Student: The target is a bacterial protein containing a response regulator receiver domain: MSAEPPVIAIVDDEPRMRSALCRLLRVRGYAAVPFEDPALFLQTLETRKYGCVVLDLHMPEINGFDVLECVSRQAEMVPVIVITGHDQPGSAERVQRLGALVYLTKPVDEEPLLRAIEAALAPPGQTQDSQASEHPARES

The starting binder is a nanobody: QVQLQESGGGLVQAGGSLRLSCAASGSIFSKTWIGWYRQAPGKQREFVAISNSVNRRYAGSVKGRFTISRDNAKNTVYLQMNSLEPEDTAVYYCNVYLGGREYWGQGTQVTVSA

Computed backbone of the complex, before any changes:
């Protein structure tokens, strides 16, 4: 008996946003771990498992897309919820191609964020194949 | 601009099955997460299932009974609902997050009679 609550990593260099997200999630019963430095967050991926990651792309010194790519390469899939203060052309498309669960622009409404977190933390289904579609196996 | 249209709802007896479809118009990426939510009268909208091309996640209350799948060639996501119970009665909505925005379909009614 006893399962620990899933841990949500919050990677955002803005202290007010990081604190607000932690408070919101903790009030809802989640274990939230804040990271100001995405490099430190990435180091933890070798030894720690997260239920999902809330990732800010708008960080002045670290390419948030590189962080997303590192998370997406993990052998165990970790859902990523991306937030950004400044939507740039092509960012939403690139984030989705890299496999992020959602892409949200700031200011972040609570309901869409909480819905995305609920989905990310839901039990995974059985996976029969890396491809879910039945399309033909041809180069496209 | 994405438009979502659900279909396949209806009336079914407890223990029965239904298959819902969510057809998307516009451009959808194969890795985009598309989800199903439901709302019973007087209740909050609740999560049912979500999928991209590789991964699937289910609400605990439907895991083992519902299966989400997708056909990327048709831009369509399906929800196979088996072993339906009266508590599954709700309007079912599909949902996608795209371009920093959340998009919803109009919903399809599922009614499960005892």
């Amino acid at each position: 008996m006893s399962a620990e609550p899933p841990v949500i990593a919050i990677v955002d260099d803005e202290p007010r946003m990081r604190s607000a997200l932690c408070r919101l999630l903790r009030v809802r019963g989640y274990a939230a771990v804040p990271f100001e430095d995405p490099a430190l967050f990435l180091q933890t991926l070798e030894t720690r498992k997260y239920g999902c990651v809330v990732l800010d792309l708008h960080m002045p010194e670290i390419n948030g897309f590189d962080v997303l790519e590192c998370v997406s390469r993990q052998a165990e899939m970790v859902p990523v919820i991306v937030i950004t203060g400044h939507d740039q052309p092509g960012s939403a498309e690139r984030v989705q191609r890299l496999g992020a669960l959602v892409y949200l622009t700031k200011p972040v409404d609570e309901e869409p964020l909480l819905r995305a977190i609920e989905a990310a933390l839901a039990p995974p289904g059985q996976t029969q194949d890396s491809q879910a579609s039945e399309h033909p196996a041809r180069e496209s | 601009q994405v438009q979502l249209q659900e279909s396949g709802g209806g009336l079914v007896q407890a223990g029965g099955s239904l298959r819902l479809s969510c057809a998307a118009s516009g451009s959808i990426f194969s890795k985009t997460w598309i989800g199903w939510y439901r709302q019973a009268p007087g209740k909050q909208r609740e999560f049912v299932a979500i999928s991209n091309s590789v991964n699937r996640r289910y609400a605990g209350s439907v895991k083992g009974r519902f299966t989400i799948s997708r056909d990327n060639a048709k831009n369509t996501v399906y929800l196979q609902m088996n072993s339906l119970e009266p508590e599954d009665t709700a309007v079912y909505y599909c949902n996608v997050y795209l371009g920093g925005r959340e998009y919803w379909g109009q919903g399809t009614q599922v009614t499960v009679s005892a």

How does it sit on the target?

Tutor: All structures and binding effects here are computed, not measured. Numbering is sequential along each chain, with no antibody scheme.

The binder's CDR2 runs alongside a target loop, with backbone hydrogen bonds from R56 to target G125 and from Y58 to target P123. Between them, binder R57 reaches the backbone at the end of a helix. Framework residues Y37, F47 and W104 cover that helix around target R115 and A119. CDR1 lies over target E93, Q96, G99 and L101, while Y97 of CDR3 rests on target V102 and L104. This design is our first baseline.

Student: What happens with N to I at position 52 and R to Q at position 57?

Tutor: Binder N52 has no stable partner, while R57 lies against target P79, A122 and P124 and hydrogen-bonds to the backbone of A120 and A122. The variant is predicted to bind far worse. No reliable pose emerges, and either mutation could be responsible.

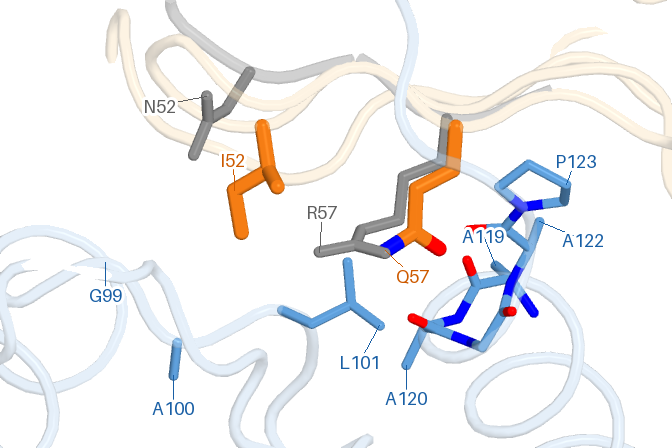
R to Q at position 57 and N to I at position 52 on the baseline pose, with old side chains gray, new ones orange and target residues, including L101 and A120, blue. Here and below, any dashes link polar atoms that lie close in one sampled model; the text follows the consensus of the predictions, so the two can differ.

Student: And F to M at position 29 with R to W at position 57?

Tutor: Binder F29 rests on target E93 and Q96, and R57 holds the helix end. Computed binding goes down sharply, leaving the placement uncertain. A bulky indole may fit poorly where arginine reaches the backbone, though its effect is not isolated.

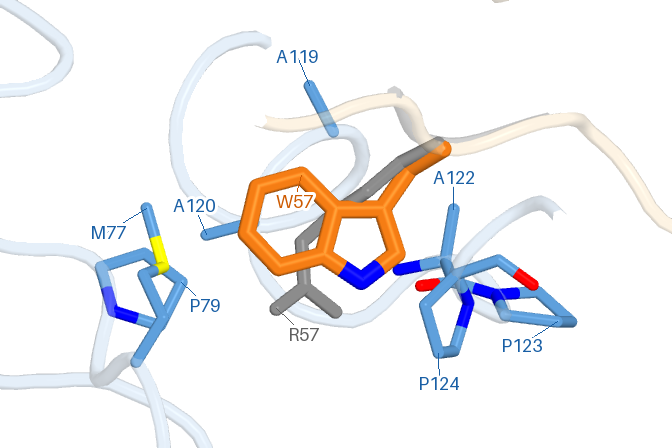
R to W at position 57, overlaid on the baseline pose near target P79 and A122.

Student: What about G to T at position 100 and R to K at position 101?

Tutor: In CDR3, G100 only grazes target Y103, L104 and T105, and R101 grazes Y103. This pair is predicted to be helpful and joins the baseline. Binder T100 now sits against target D87, Y103 and T105, while K101 has no lasting contact. Threonine plausibly fills space beside the target strand that glycine leaves empty, but the credit belongs to the pair.

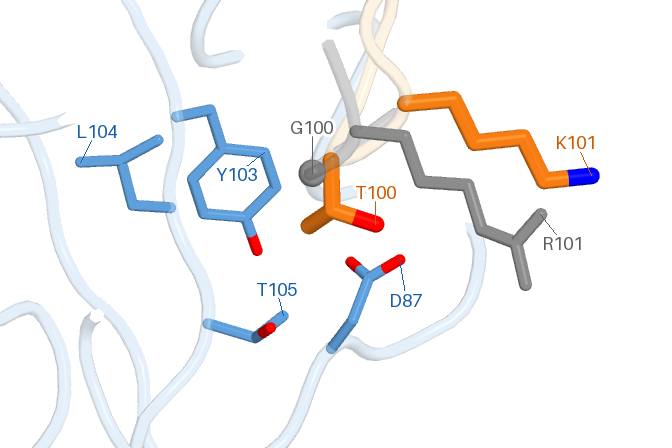
G to T at position 100 and R to K at position 101, beside target D87, Y103 and T105.

Student: How about F to I at position 29 with Y to K at position 97?

Tutor: Binder F29 touches target E93, Q96 and R97. Y97 covers target V102 and L104 and hydrogen-bonds to Q96 and R115. The pair is predicted to destabilize the complex greatly, with no dependable pose. Lysine may be unwelcome because it brings charge to a hydrophobic patch near an arginine.

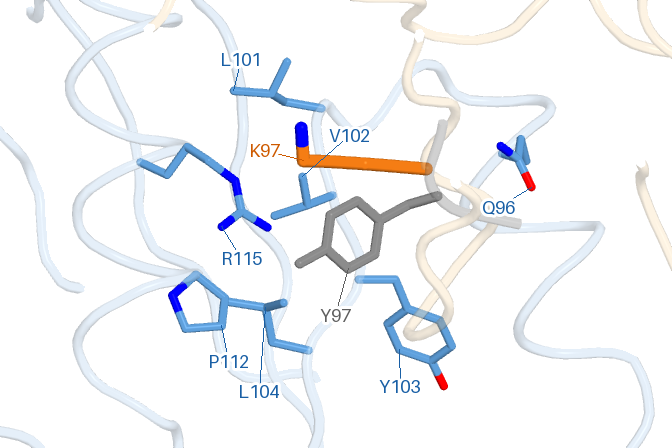
Y to K at position 97, overlaid on the baseline pose near target V102, L104 and R115.

Student: What of F to L at position 29 and S to Y at position 53?

Tutor: Binder F29 leans on the helix around target Q96, and S53 just brushes target D129. Computed binding goes far down. Tyrosine might crowd CDR2, but without a trustworthy pose the contacts offer no explanation.

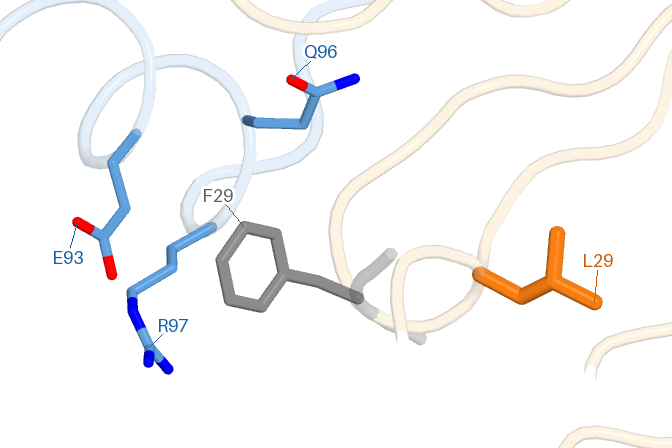
F to L at position 29, overlaid on the baseline pose near target E93, Q96 and R97.

Student: Suppose we take I to E at position 50 and R to E at position 57?

Tutor: Binder I50 touches target A119, next to the backbone that R57 holds. These mutations are predicted to be very harmful, and the pose is unresolved. Carboxylates probably suit neither alanine's methyl group nor the backbone carbonyls at a helix end.

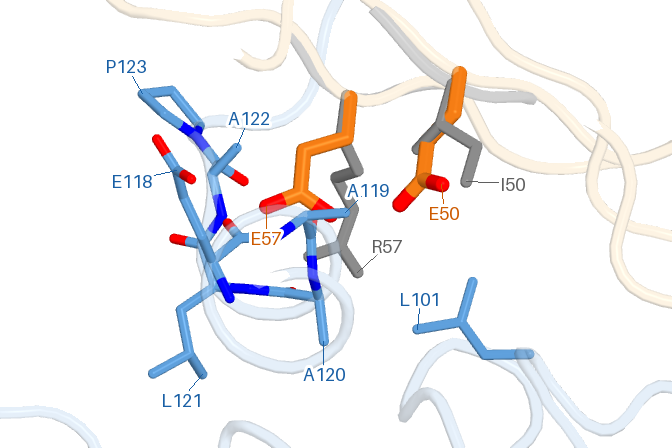
I to E at position 50 and R to E at position 57, on the baseline pose near target A119 and A120.

Student: And R to E at position 57 with V to S at position 54?

Tutor: Binder V54 skims target M77 and D129, while R57 bonds to target A120 and A122. This variant is also predicted to bind much worse, with no clear placement. Glutamate cannot donate arginine's hydrogen bonds, which makes it the likelier cause.

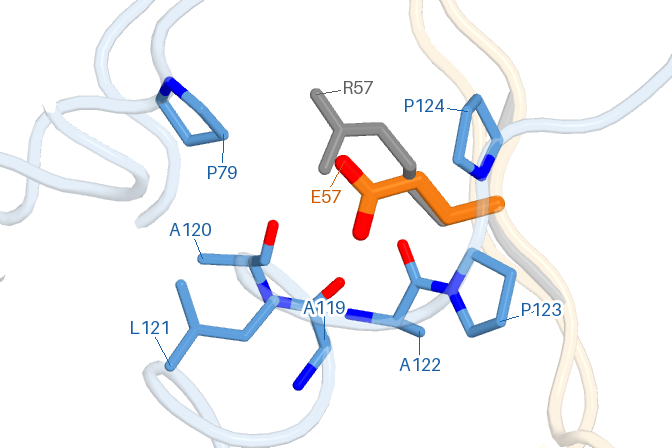
R to E at position 57, overlaid on the baseline pose near target P79, A120 and A122.

Student: What does F to D at position 29 do alone?

Tutor: It removes the ring lying on target E93, Q96 and R97. The mutation is predicted to be harmless, and the baseline stays. Binder D29 touches and hydrogen-bonds to target Q96, while binder K31 loses target G99. The ring thus seems dispensable, casting suspicion on the partner mutations in the earlier variants at this position.

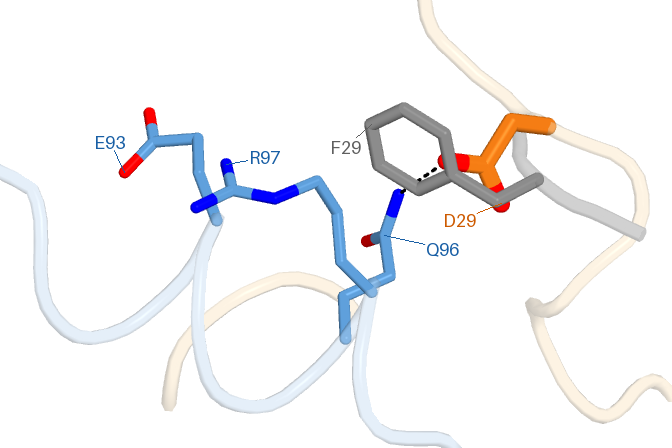
F to D at position 29, beside target E93, Q96 and R97.

Student: What about R to K at position 57 with E to D at position 102?

Tutor: Binder R57 bonds to the target backbone, and E102 forms a salt bridge with target R115. Computed binding goes down steeply, and no convincing pose remains. Both charges are preserved, so reach or hydrogen-bond geometry probably matters at one or both sites.

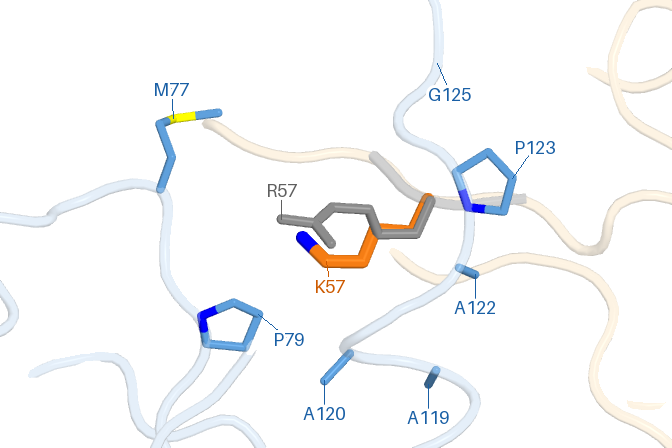
R to K at position 57, overlaid on the baseline pose near target A120 and A122.

Student: And I to Y at position 50 with L to I at position 98?

Tutor: Binder I50 rests on target A119, and L98 lightly touches target Q96. The variant is predicted to bind worse. Y50 keeps target A119 and adds packing and a hydrogen bond at L101, while I98 has no regular partner. The binder shifts, gaining contacts through W33 and N52 but losing those of F29. The larger tyrosine may lever it out of position.

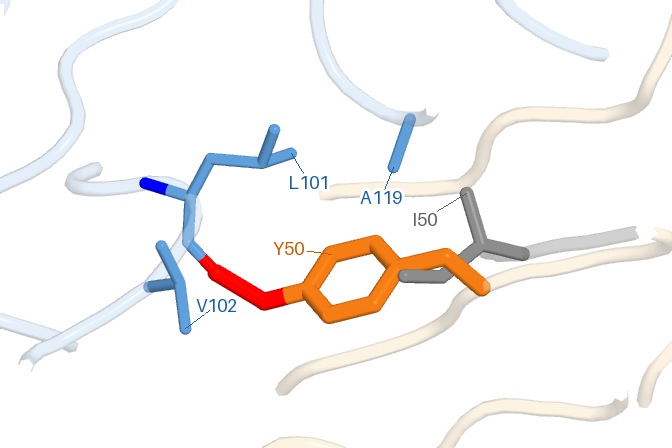
I to Y at position 50, beside target L101, V102 and A119.

Student: How does G to N at position 99 fare?

Tutor: Binder G99 sits at the fringe of target A92, Q96 and Y103. Computed binding is about level, so glycine stays. N99 only skims target A92 and Q96. Binder Y97 gains target P112 while T100 loses target D87, perhaps an even trade.

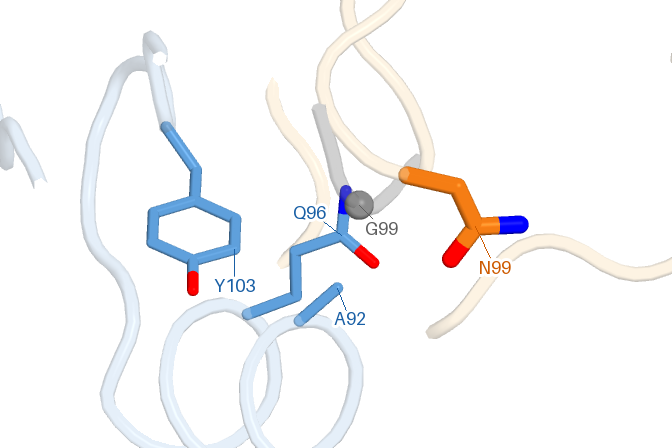
G to N at position 99, beside target A92, Q96 and Y103.

Student: What about V to H at position 54 and R to D at position 57?

Tutor: Binder V54 brushes target M77 and D129, and R57 grips the helix end. The pair is predicted to destabilize the complex severely. There is no reliable pose, but the result fits the idea that an acid at position 57 opposes the target's carbonyls.

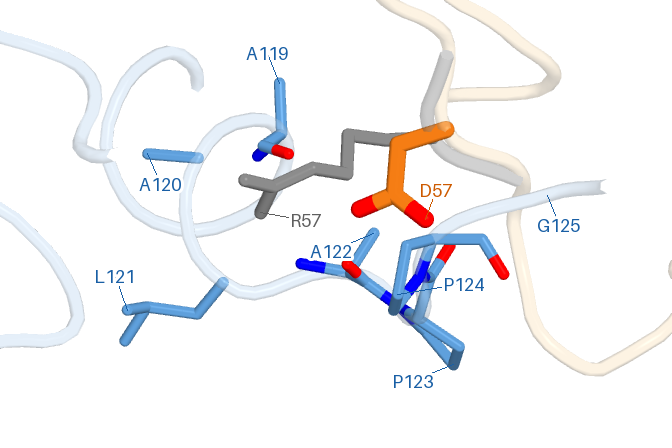
R to D at position 57, overlaid on the baseline pose near target A120 and A122.

Student: And V to D at position 54 with R to L at position 56?

Tutor: Binder V54 has those same faint contacts. R56 pairs its backbone with target G125 and forms a salt bridge with D129. Computed binding goes up, making this the baseline. L56 keeps the backbone bond, and D54 merely grazes target A137. The salt bridge appears unnecessary, but the contacts do not explain the gain.

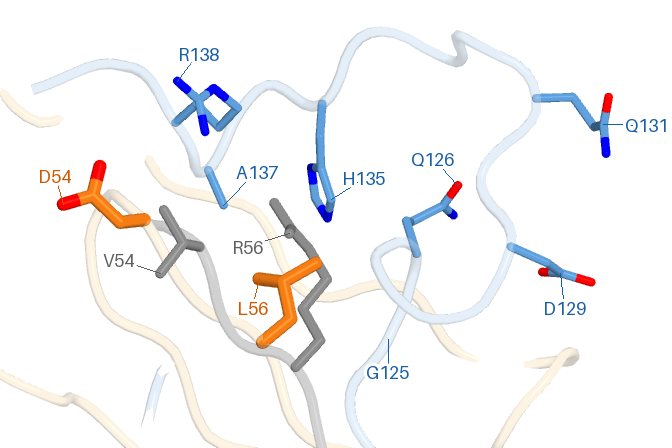
V to D at position 54 and R to L at position 56, near target G125, D129 and A137.

Student: What follows from L to A at position 56?

Tutor: Binder L56 contacts target G125 through its backbone. Alanine is predicted to stabilize the complex and is carried forward. That bond persists, and binder T32, R57 and Y58 pick up contacts with target Q96, P124 and Q126, respectively, although Y97 loses its backbone bond to target Q96. A smaller side chain may let the target loop settle against CDR2.

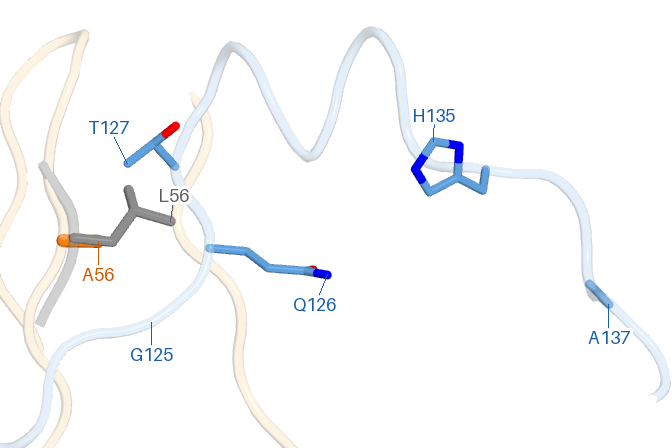
L to A at position 56, near target G125, Q126 and T127.

Student: What about R to N at position 57 alone?

Tutor: Binder R57 still touches target P79, A122 and P124 and bonds to A120 and A122. The variant is predicted to bind about equally well, and the baseline keeps arginine. N57 hydrogen-bonds to the backbone of target A119, A120 and A122 and lies against A122 and P123. Well-placed donors therefore seem to matter more than positive charge. Glutamine and lysine may place theirs badly, or their partner mutations may be at fault.

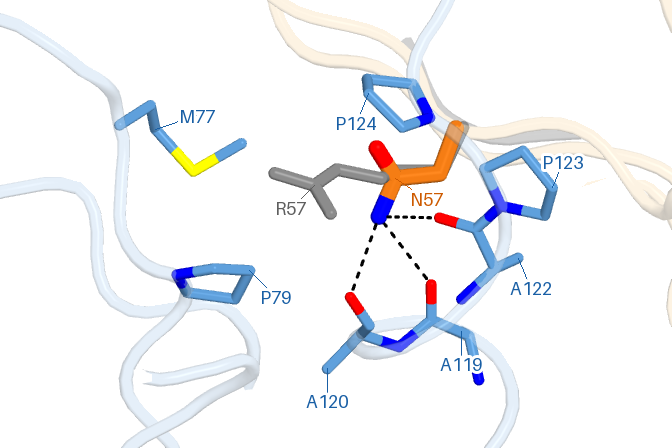
R to N at position 57, beside target A119, A120 and A122.

Student: And W to V at position 33 with Y to W at position 97?

Tutor: Binder W33 covers target M77 and L101 and bonds to the backbone of target G99, while Y97 covers target V102 and L104. Together the mutations are predicted to be harmful. W97 keeps that patch and adds target P112, but V33 scarcely reaches target A100 and L101, and several other contacts rearrange. Losing the large ring at position 33 is the likelier cost.

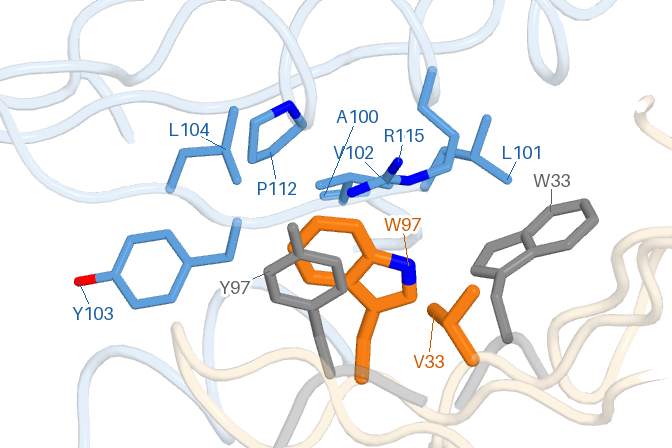
W to V at position 33 and Y to W at position 97, near target L101, V102 and L104.

Student: How about Y to F at position 97?

Tutor: The binder's tyrosine lies on target V102 and L104. Removing its hydroxyl is predicted to be harmless, leaving the baseline unchanged. F97 touches the same pair, suggesting that the ring does the work.

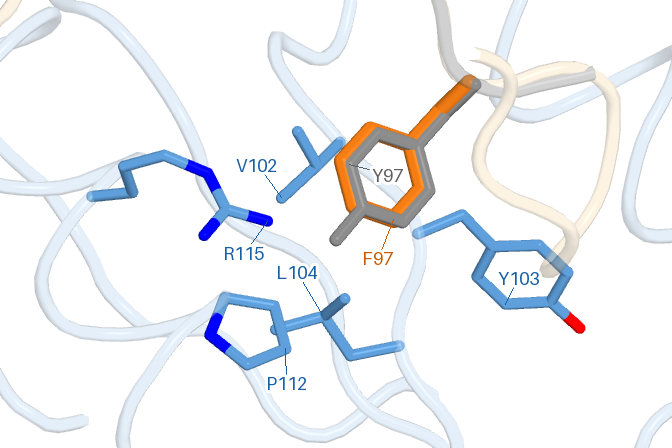
Y to F at position 97, beside target V102 and L104.

Student: What of K to E at position 31 with Y to Q at position 58?

Tutor: Binder K31 touches target R97 and G99. Y58 pairs its backbone with target P123, rests on G125 and bonds to Q126. Computed binding hardly moves, and neither mutation is kept. E31 retains target R97, and Q58 retains target P123 and G125. Binder T32 and K63 lose contacts while A56 and Y97 gain some. The preserved backbone pairing may explain the tolerance.

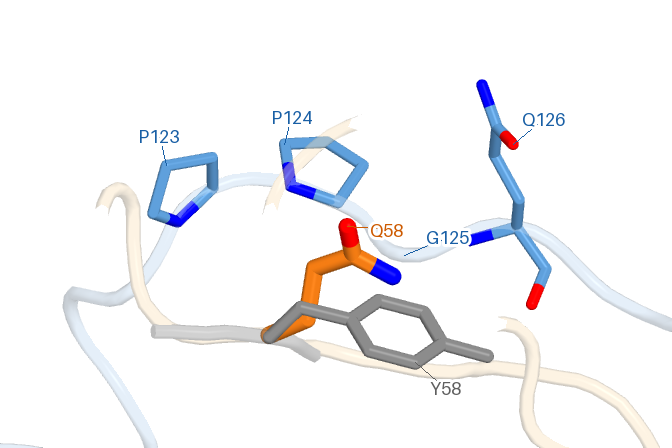
Y to Q at position 58, beside target P123, G125 and Q126.

Student: Which design comes out best overall?

Tutor: It carries V to D at position 54, R to A at position 56, G to T at position 100 and R to K at position 101, and is predicted to bind far better than the start: QVQLQESGGGLVQAGGSLRLSCAASGSIFSKTWIGWYRQAPGKQREFVAISNSDNARYAGSVKGRFTISRDNAKNTVYLQMNSLEPEDTAVYYCNVYLGTKEYWGQGTQVTVSA

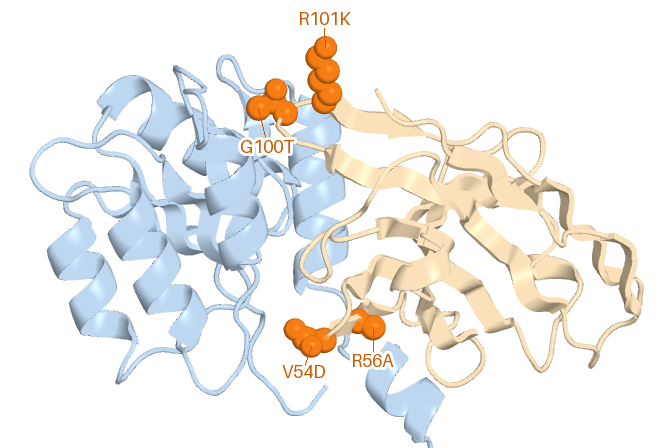
The whole final complex, with the target pale blue, the binder pale orange and side chains that differ from the start as orange spheres.

Student: So what does this target want from a binder?

Tutor: The predictions favor a binder that engages the target's backbone from A120 to G125. Binder positions 56 and 58 do so through their own backbones, with alanine preferred over leucine at 56. Position 57 suits a well-placed hydrogen-bond donor, either arginine or asparagine.

They also favor covering hydrophobic patches, with tryptophan at binder position 33 over target M77 and L101, and tyrosine or phenylalanine at 97 over target V102 and L104. Binder T100, introduced alongside K101, extends the packing along that strand. The best design also keeps its framework contacts on the helix and the salt bridge from binder E102 to target R115. Binder positions 29, 31 and 99 tolerate some polar replacements.

The predictions argue against acids at binder positions 50 and 57, a bulky ring at 50 or 57, lysine at 97 and a small side chain at 33, though each of these warnings rests on paired mutations.